Client: What is the target?

Consultant: It is a bacterial protein, the anaerobic ribonucleoside-triphosphate reductase-activating protein. The site is mainly one helix, with neighboring loops and a strand.

Client: The target sequence is: MSHNMIADYKRFLMTDGEGIRCSLYVSGCPFHCEQCYNASIWDFQAGHPYNEKLEAQIMDDLAQSFVQGITFLGGEPLLNTGVLLPLARRIRERFGHTKDIWCWTGYTWEELMRDGESADKMELLREIDILVDGRYLKDQHDSLLQFRGSRNQRIIDVPASLERGEVVIWSKLHDQERFIPEIYGHERAAGEGDAS
The starting antibody Fv is: VH: EVQLVESGGGLVQPGGSLRLSCATSGFTFSEYWMSWVRQAPGKGLVWIGEVSPGGSITNYTPSLKDQFTISRDNAKNTLYLQMNSLRAEDTAVYYCTRELLETSGIYLGYILYWGQGTLVTVSS VL: DIQMTQSPSSLSASVGDRVTITCRASQDINDFLNWYQQKPGKAPKLLIYYASSLQSGVPSRFSGSGSGTDFTFTISSLQPEDIATYYCQQGYSLTMTFGQGTKLEIK

Computed backbone of the complex, before any changes:
């Protein structure tokens, strides 16, 4: 259960998506993947409360001309919509689409599209440009992947996927293998860190 | 060693204007929120306002917003306070301050480093 | 604008006494409450941040507690060098505010 806690905020990274990014690490993850890089922040009460000062810092950092956008990651961003949805909307109000939004999630696209998922997850998803979906699976680990830790994970163009009603893979993906979604039959996996 | 050195204080007539400067050294100035705090003689601390590391966001105590302007020049490692329409109650020591970044990279709204202060006296 | 009310406004205590100062916020500020010490003629010094975290180099006789709206600052055994004015300050909102201060004197 989310308590709107933030595990970490890192300015100006290049490892958590395309370009120079602000990275906001939320706390709390229900998936507990084996060897997860972020196991220390699975607790929904870990870290510090989100506050106006942190949001102001994020907005100031995003205003820098060399920053491409923001990345939501850490624990599970889609279970932290109380923090992330208002923030994403403020980013769109201030910057339009000149700053992009990337998000890592342990959910799959197909899980998010199922009937009965909460409306707030879909509202946040509509603000996201790129979604890296899927739980880390140790038996599918591949250190050569762009921005992800295991072959089951996908880098999804969210606006294109919502428009077409099907998964559209990010057009700049160029690692050596095209992944087929493994929605059924996935096993829990331990993880080294995500491509973060 | 972190250093914050205020200057520009002195005697000014009511209705006048004054600009304070804070020269900084010993840290990467552009990475920190900077703020001004004042203290009238024998009185408590009053937070005036702050400016973000990039300079795009300023926040002020509401009653002071129309009178004071905070700015920074990251190329010169200098913080400024422009004070206008000064009145006797603006007589105070003015401190330049730097906020400490929490180990997680999150600002928790506390002030670790304070300058020595500069006295502004508003009197006819 | 978040109002911070300190109690008492002044107090006298003897060396070795336990000293308690309270700070009340006009709204819930979670743990975003800091404590400062100011000795005469000097700039303030941060003692406690985030309600209960002791700043590096601050003696362990100083402590802070509380959350939400009600906060307590404690000196477990008063020392002569602790004569000062103490301030609480909220960092919850973008417009920081200080309490009015508590002047501490030795009997």
């Amino acid at each position: 259960m989310s308590h709107n806690m933030i595990a970490d905020y890192k300015r100006f990274l290049m490892t958590d998506g395309e370009g120079i990014r602000c990275s906001l690490y939320v706390s709390g993850c229900p998936f507990h993947c084996e060897q997860c890089y972020n196991a220390s922040i699975w607790d929904f009460q870990a870290g510090h409360p989100y506050n106006e000062k942190l949001e102001a810092q994020i907005m100031d950092d995003l205003a820098q001309s060399f920053v491409q956008g923001i990345t939501f990651l850490g624990g599970e961003p889609l279970l932290n919509t109380g923090v992330l949805l208002p923030l994403a909307r403020r980013i769109r109000e201030r910057f339009g689409h000149t700053k992009d939004i990337w998000c890592w999630t342990g959910y799959t696209w197909e899980e998010l599209m199922r009937d009965g998922e909460s409306a707030d997850k879909m509202e946040l998803l509509r603000e996201i440009d790129i979604l890296v979906d899927g739980r880390y699976l140790k038996d599918q680990h591949d250190s050569l992947l762009q921005f992800r830790g295991s072959r089951n994970q996908r880098i999804i163009d969210v606006p294109a996927s919502l428009e077409r009603g099907e998964v559209v893979i990010w057009s700049k993906l160029h690692d050596q293998e095209r992944f087929i979604p493994e929605i059924y039959g996935h096993e829990r996996a331990a993880g080294e860190g995500d491509a973060s | 060693e972190v250093q914050l050195v205020e200057s520009g204080g002195g005697l000014v007539q009511p209705g006048g204007s004054l600009r304070l400067s804070c020269a900084t050294s010993g840290f990467t100035f552009s990475e920190y929120w900077m703020s001004w705090v004042r203290q009238a003689p024998g009185k408590g601390l009053v937070w005036i306002g702050e400016v973000s590391p990039g300079g795009s966001i300023t926040n002020y105590t509401p009653s002071l917003k129309d009178q004071f302007t905070i700015s920074r020049d990251n190329a010169k490692n200098t913080l400024y306070l422009q004070m206008n329409s000064l009145r006797a109650e603006d007589t105070a020591v003015y401190y330049c301050t730097r906020e400490l970044l929490e180990t997680s990279g999150i600002y928790l709204g506390y002030i670790l480093y304070w300058g020595q202060g500069t006295l502004v006296t508003v009197s006819s | 604008d978040i109002q911070m009310t300190q109690s008492p406004s002044s107090l006298s205590a003897s060396v070795g006494d336990r000293v308690t100062i309270t700070c009340r916020a006009s709204q819930d500020i979670n743990d975003f409450l800091n404590w400062y010490q100011q000795k005469p003629g000097k700039a303030p010094k941060l003692l406690i941040y985030y309600a209960s975290s002791l700043q590096s180099g601050v003696p362990s006789r100083f402590s802070g507690s509380g959350s939400g709206t009600d906060f307590t600052f404690t000196i477990s055994s008063l020392q002569p060098e602790d004569i000062a004015t103490y301030y609480c300050q909220q960092g919850y909102s973008l417009t920081m505010t200080f309490g009015q201060g508590t002047k501490l004197e030795i009997k």
Where do they meet?

Consultant: Around the target's Lys53, Gln57 and Asp60, extending to His48 and Asn51. Numbering is sequential along each chain; antibody residues are marked heavy or light, and unmarked ones are the target's. All structures and binding effects here are computed predictions, not measurements.

Client: What does heavy L108I do? That CDR-H3 leucine grazes His48.

Consultant: Predicted affinity rises, and this mutant becomes the parent. The isoleucine makes no lasting target contact, so the contacts don't explain the gain.

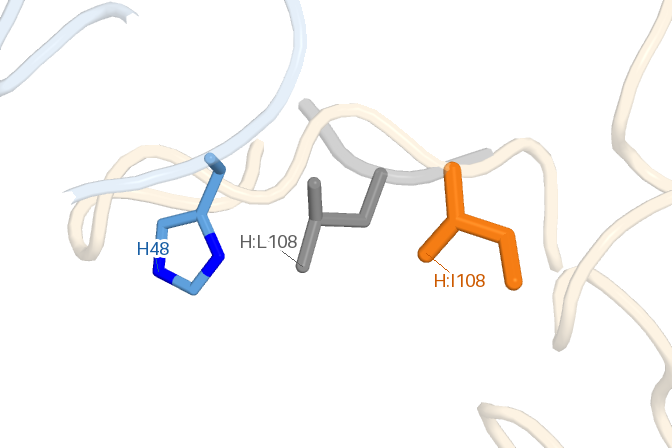
Heavy L108I near His48, with the old side chain gray, the new one orange and target residues blue. These views use one predicted model apiece and draw its polar contacts as dashes; the text goes by what most predictions agree on, which may be fewer bonds.

Client: And heavy E31R, T103P and Y107F? Heavy Glu31 brushes Arg11, and heavy Thr103 is free of the target. Heavy Tyr107 meets Tyr9, Leu54 and Gln57, with a backbone hydrogen bond to Asn51.

Consultant: Predicted affinity falls. The proline makes no contact, and the phenylalanine touches only Lys53 and Leu54. The arginine's backbone bonds to Arg11, but the neighboring positive charges may repel.

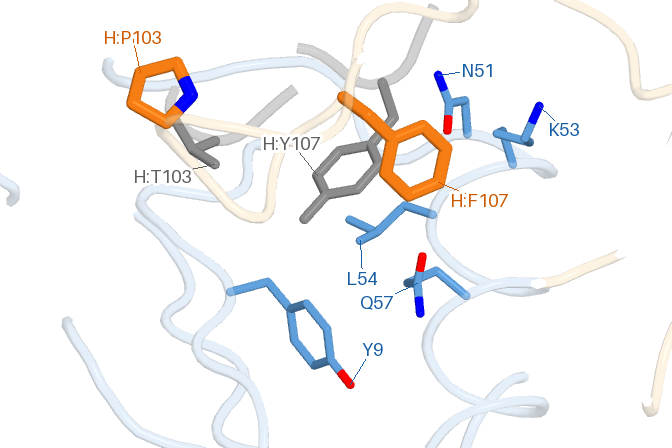
Heavy Y107F and T103P with Tyr9, Asn51, Lys53, Leu54 and Gln57.

Client: What about heavy S52K, I57K and I106T with light F32N? Heavy Ser52 hydrogen-bonds to Asp60, heavy Ile57 leans on it, heavy Ile106 meets His48, and light Phe32 skims Asn51.

Consultant: Here predicted affinity falls, and the antibody shifts. The threonine meets Asp8 and His48, and the asparagine reaches Pro49 and Tyr50. Neither lysine pairs with Asp60, suggesting that a close fit there matters more than opposite charge.

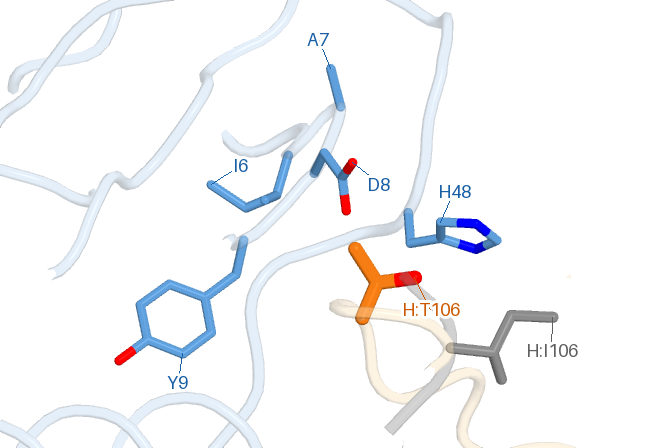
Heavy I106T with Ile6, Ala7, Asp8, Tyr9 and His48.

Client: Take heavy L100E, S104D and Y107F with light G91S. Heavy Ser104 bonds through its backbone to His48, heavy Tyr107 sits as before, and the others make no stable contact.

Consultant: Predicted affinity rises, making this the parent. The aspartate only brushes His48, while the new glutamate and serine stay clear of the target. The phenylalanine keeps Tyr9, Leu54 and the Asn51 bond, so the hydroxyl seems dispensable. No single mutation can be credited.

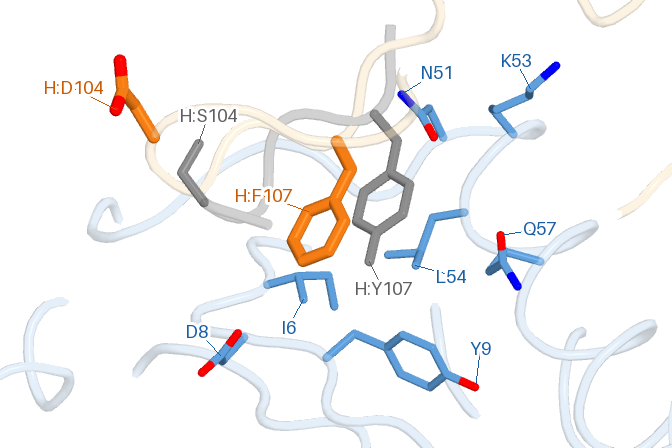
Heavy Y107F and S104D with Asp8, Tyr9, Asn51, Leu54 and Gln57.

Client: How about heavy W33S, G54R and E102Y? Heavy Trp33 covers Lys53 and Ala56 and hydrogen-bonds to Gln57. Heavy Gly54 bonds through its backbone to Asp60; heavy Glu102 has no partner.

Consultant: Predicted affinity falls sharply, and no reliable complex emerges. Serine cannot replace the tryptophan's broad ring against the helix, which is one plausible cause.

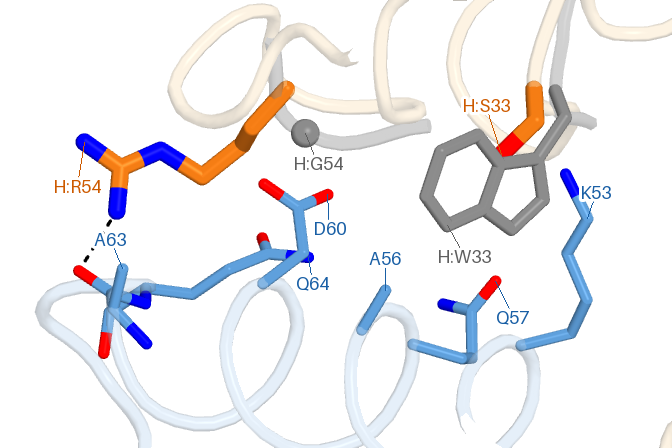
Heavy G54R and W33S with Lys53, Ala56, Gln57 and Asp60.

Client: And heavy W33I, S52G and D104Y with light Y92F? Heavy Trp33 and Ser52 hold Gln57 and Asp60, heavy Asp104 grazes His48, and light Tyr92 has no regular contact.

Consultant: There is a large fall in predicted affinity, with the binding position uncertain. Isoleucine and glycine lack side-chain hydrogen-bond donors, probably weakening the hold on the helix.

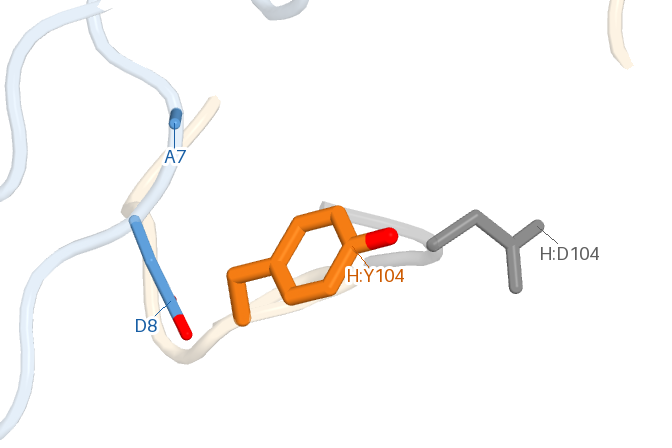
Heavy D104Y, overlaid on the parent's pose, with Ala7 and Asp8.

Client: What does heavy P53L do alone? The proline lightly touches Arg11, Gln57 and Asp60.

Consultant: Predicted affinity falls steeply. Leucine still skims Arg11 and Gln57, but the antibody moves, and heavy Ser52 and Gly54 lose their bonds to Asp60. Proline's rigid ring probably shapes CDR-H2 to present those groups.

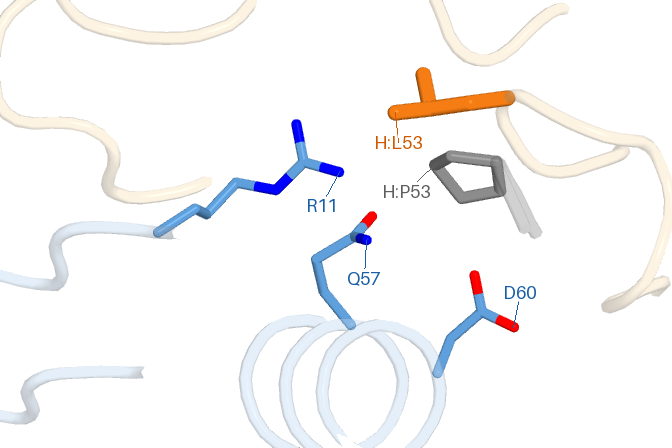
Heavy P53L with Arg11, Gln57 and Asp60.

Client: Consider heavy P53I and L101W with light S93D and L94Y. Besides that proline, heavy Leu101 rests on Lys53 and Gln57, light Ser93 brushes Glu52, and light Leu94 meets Glu52 and Lys53.

Consultant: Predicted affinity falls a long way, leaving no trustworthy pose. Losing the proline might suffice, though the larger rings could also crowd Lys53.

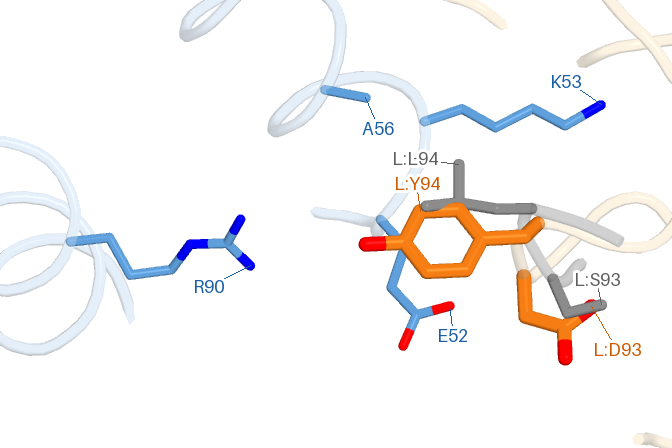
Light L94Y and S93D with Glu52, Lys53, Ala56 and Arg90.

Client: And heavy P53V and L101Y with light F32I? The heavy positions adjoin Gln57, while light Phe32 grazes Asn51.

Consultant: Again predicted affinity falls sharply, without a dependable placement. Valine is near proline's size but lacks its backbone constraint, which may be what matters.

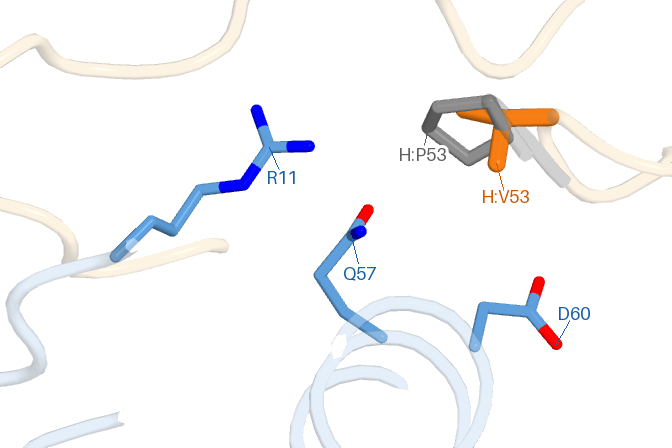
Heavy P53V with Arg11, Gln57 and Asp60.

Client: What of heavy P53F and F107N with light Y92L? Heavy Pro53 borders Asp60, heavy Phe107 meets Tyr9, Leu54 and Asn51, and light Tyr92 remains unengaged.

Consultant: The fall in predicted affinity is large. The new phenylalanine lies against Arg11 and Gln57, the asparagine meets only Lys53, and the leucine skims Asn51 and Glu52. CDR-H3 gains bonds to Tyr9 and His48, but these apparently cannot offset the lost ring contacts and a looser grip on Asp60.

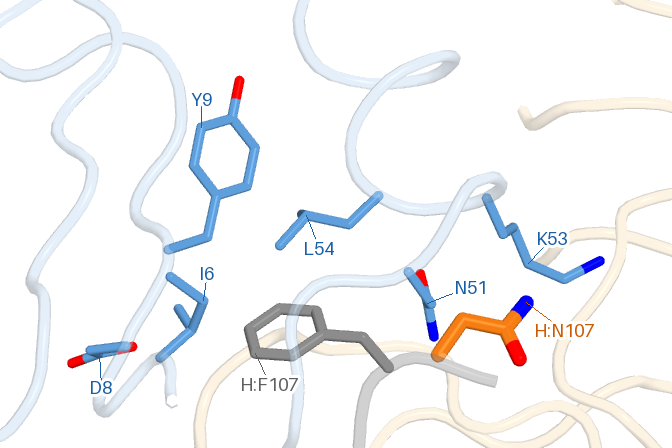
Heavy F107N with Tyr9, Asn51, Lys53 and Leu54.

Client: How does heavy I106L fare? The isoleucine rests against His48.

Consultant: Predicted affinity is essentially unchanged, so the parent stays. Leucine makes the same contact, suggesting that the exact branching matters little.

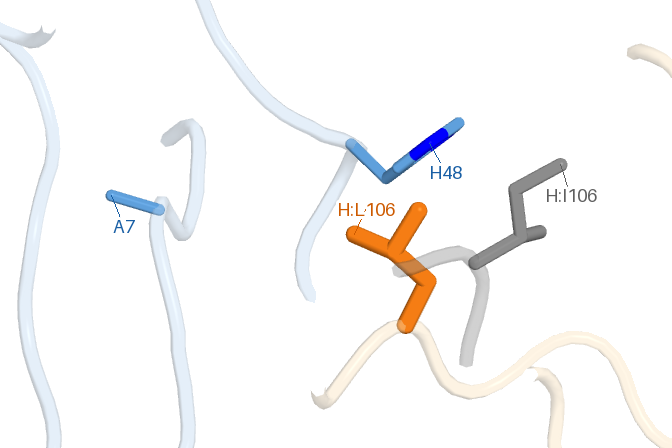
Heavy I106L with Ala7 and His48.

Client: And heavy I57V, L101W and I106L with light L94Q? Heavy Ile57 spans Ala56, Met59 and Asp60, heavy Ile106 meets His48, and heavy Leu101 and light Leu94 flank Lys53.

Consultant: Predicted affinity falls heavily. Valine keeps only Asp60, tryptophan meets Leu54 and Gln57, and glutamine engages Glu52; the His48 contact survives. Both flanking positions let go of Lys53, so reduced nonpolar packing along the helix is a likely cause.

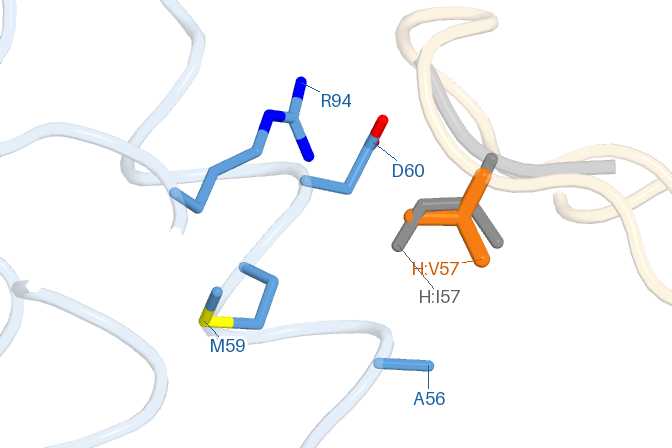
Heavy I57V with Ala56, Met59, Asp60 and Arg94.

Client: What about heavy S56Y and I106V with light F32G? Heavy Ser56 bonds to Asp60 through backbone and side chain, heavy Ile106 meets His48, and light Phe32 brushes Asn51.

Consultant: Predicted affinity rises, and this becomes the parent. Tyrosine keeps the backbone bond and lies across Asp60, Ala63 and Gln64, while heavy Gly55 adds a backbone bond to Asp60. Valine retains His48, and light Gly32 makes no contact. Wider coverage of the helix may help, though the tyrosine's effect isn't isolated.

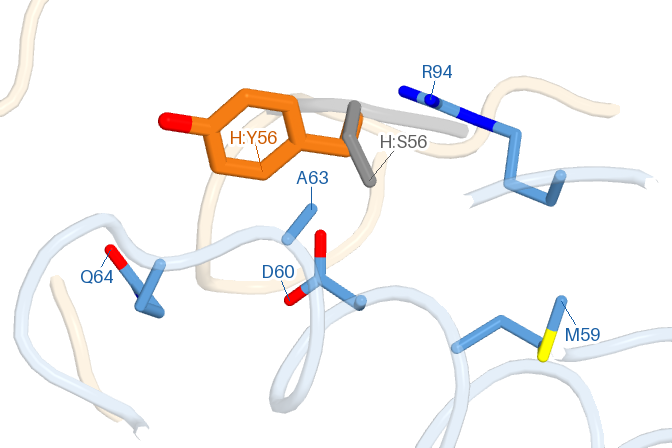
Heavy S56Y with Met59, Asp60, Ala63, Gln64 and Arg94.

Client: And heavy P53S, Y56L and F107Y? The proline borders Asp60, the tyrosine reaches Ala63 and Gln64, and the phenylalanine meets Tyr9 and Leu54.

Consultant: Predicted affinity falls greatly, and the pose is unresolved. Earlier parents accommodate heavy Tyr107, so the CDR-H2 mutations are likelier causes, especially the loss of proline.

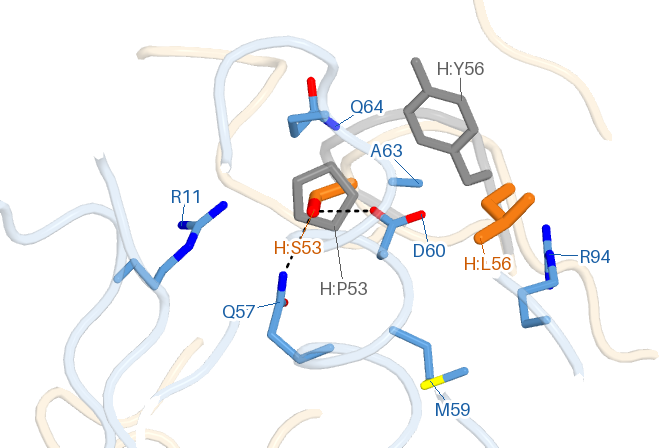
Heavy Y56L and P53S with Arg11, Gln57, Asp60, Ala63 and Gln64.

Client: Take heavy E99K, F107L and I108E with light L94Y. Heavy Glu99 forms a salt bridge with Lys53, heavy Phe107 meets Tyr9 and Leu54, heavy Ile108 grazes Asn51, and light Leu94 touches Glu52 and Lys53.

Consultant: A steep fall in predicted affinity follows, with no credible complex. Charge reversal beside Lys53 would turn attraction into repulsion, though the other mutations may contribute.

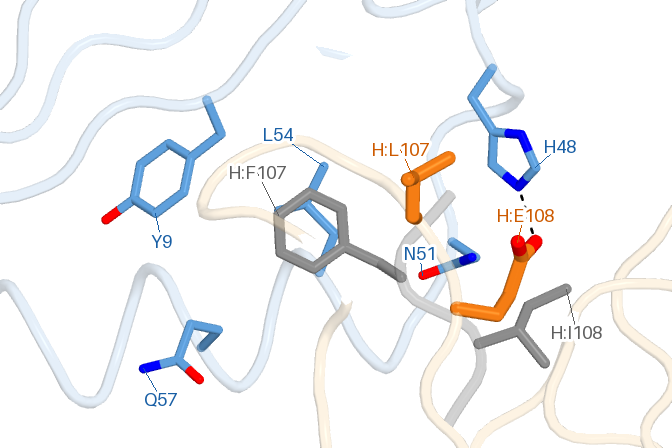
Heavy F107L and I108E with Tyr9, His48, Asn51 and Leu54.

Client: What about heavy G54E and D104R with light L94G? Heavy Gly54 bonds to Asp60, heavy Asp104 skims Ala7, and light Leu94 leans on Glu52 and Lys53.

Consultant: Predicted affinity falls. Glutamate keeps the backbone bond and reaches Gln64, but heavy Gly55 and Ile57 lose Asp60. The arginine finds no partner, and light Gly94 offers just a backbone bond to Glu52. An acid beside Asp60 and lost packing on Lys53 could both hurt.

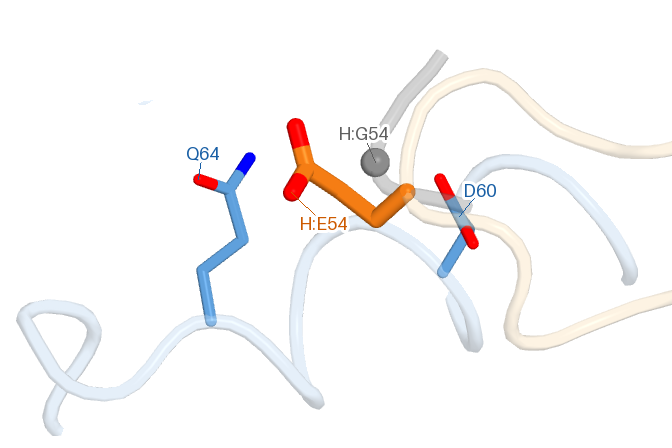
Heavy G54E with Asp60 and Gln64.

Client: Which design comes out best?

Consultant: The parent carrying heavy S56Y, L100E, S104D, I106V, Y107F and L108I, with light F32G and G91S. Its predicted affinity is far above the start's, and its interface is confidently modelled.
Its sequence is: VH: EVQLVESGGGLVQPGGSLRLSCATSGFTFSEYWMSWVRQAPGKGLVWIGEVSPGGYITNYTPSLKDQFTISRDNAKNTLYLQMNSLRAEDTAVYYCTREELETDGVFIGYILYWGQGTLVTVSS VL: DIQMTQSPSSLSASVGDRVTITCRASQDINDGLNWYQQKPGKAPKLLIYYASSLQSGVPSRFSGSGSGTDFTFTISSLQPEDIATYYCQQSYSLTMTFGQGTKLEIK

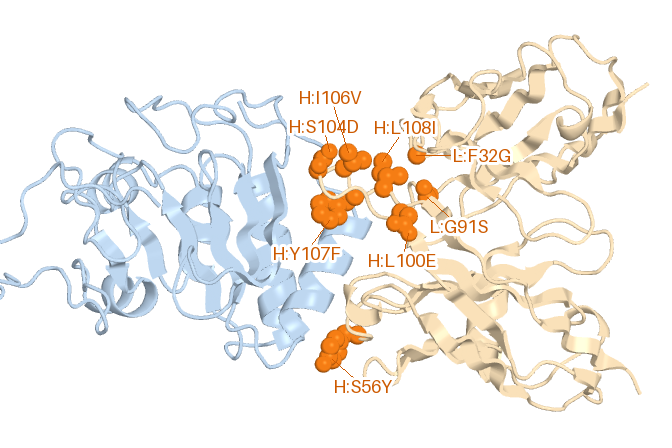
The final complex, with the target pale blue, the binder pale orange and the mutated side chains as orange spheres.

Client: So what does this target want?

Consultant: The predictions favor surrounding Lys53 with acids, heavy Glu50 and Glu99, and with nonpolar surfaces from heavy Trp33, heavy Leu101 and light Leu94. That tryptophan also hydrogen-bonds to Gln57. Asp60 suits heavy Ser52 and the backbone of heavy Gly54, Gly55 and Tyr56, probably positioned by heavy Pro53, with heavy Ile57 alongside.

They also favor an aromatic ring at heavy 56 over Ala63 and Gln64, another at heavy 107 against Tyr9 and Leu54, and a modest aliphatic side chain at heavy 106 for His48. Above all, they argue against replacing heavy Pro53. On weaker evidence from combined mutations, avoid shrinking heavy Trp33, swapping the leucines around Lys53, reversing the charge of heavy Glu99, or putting long charged side chains beside Asp60.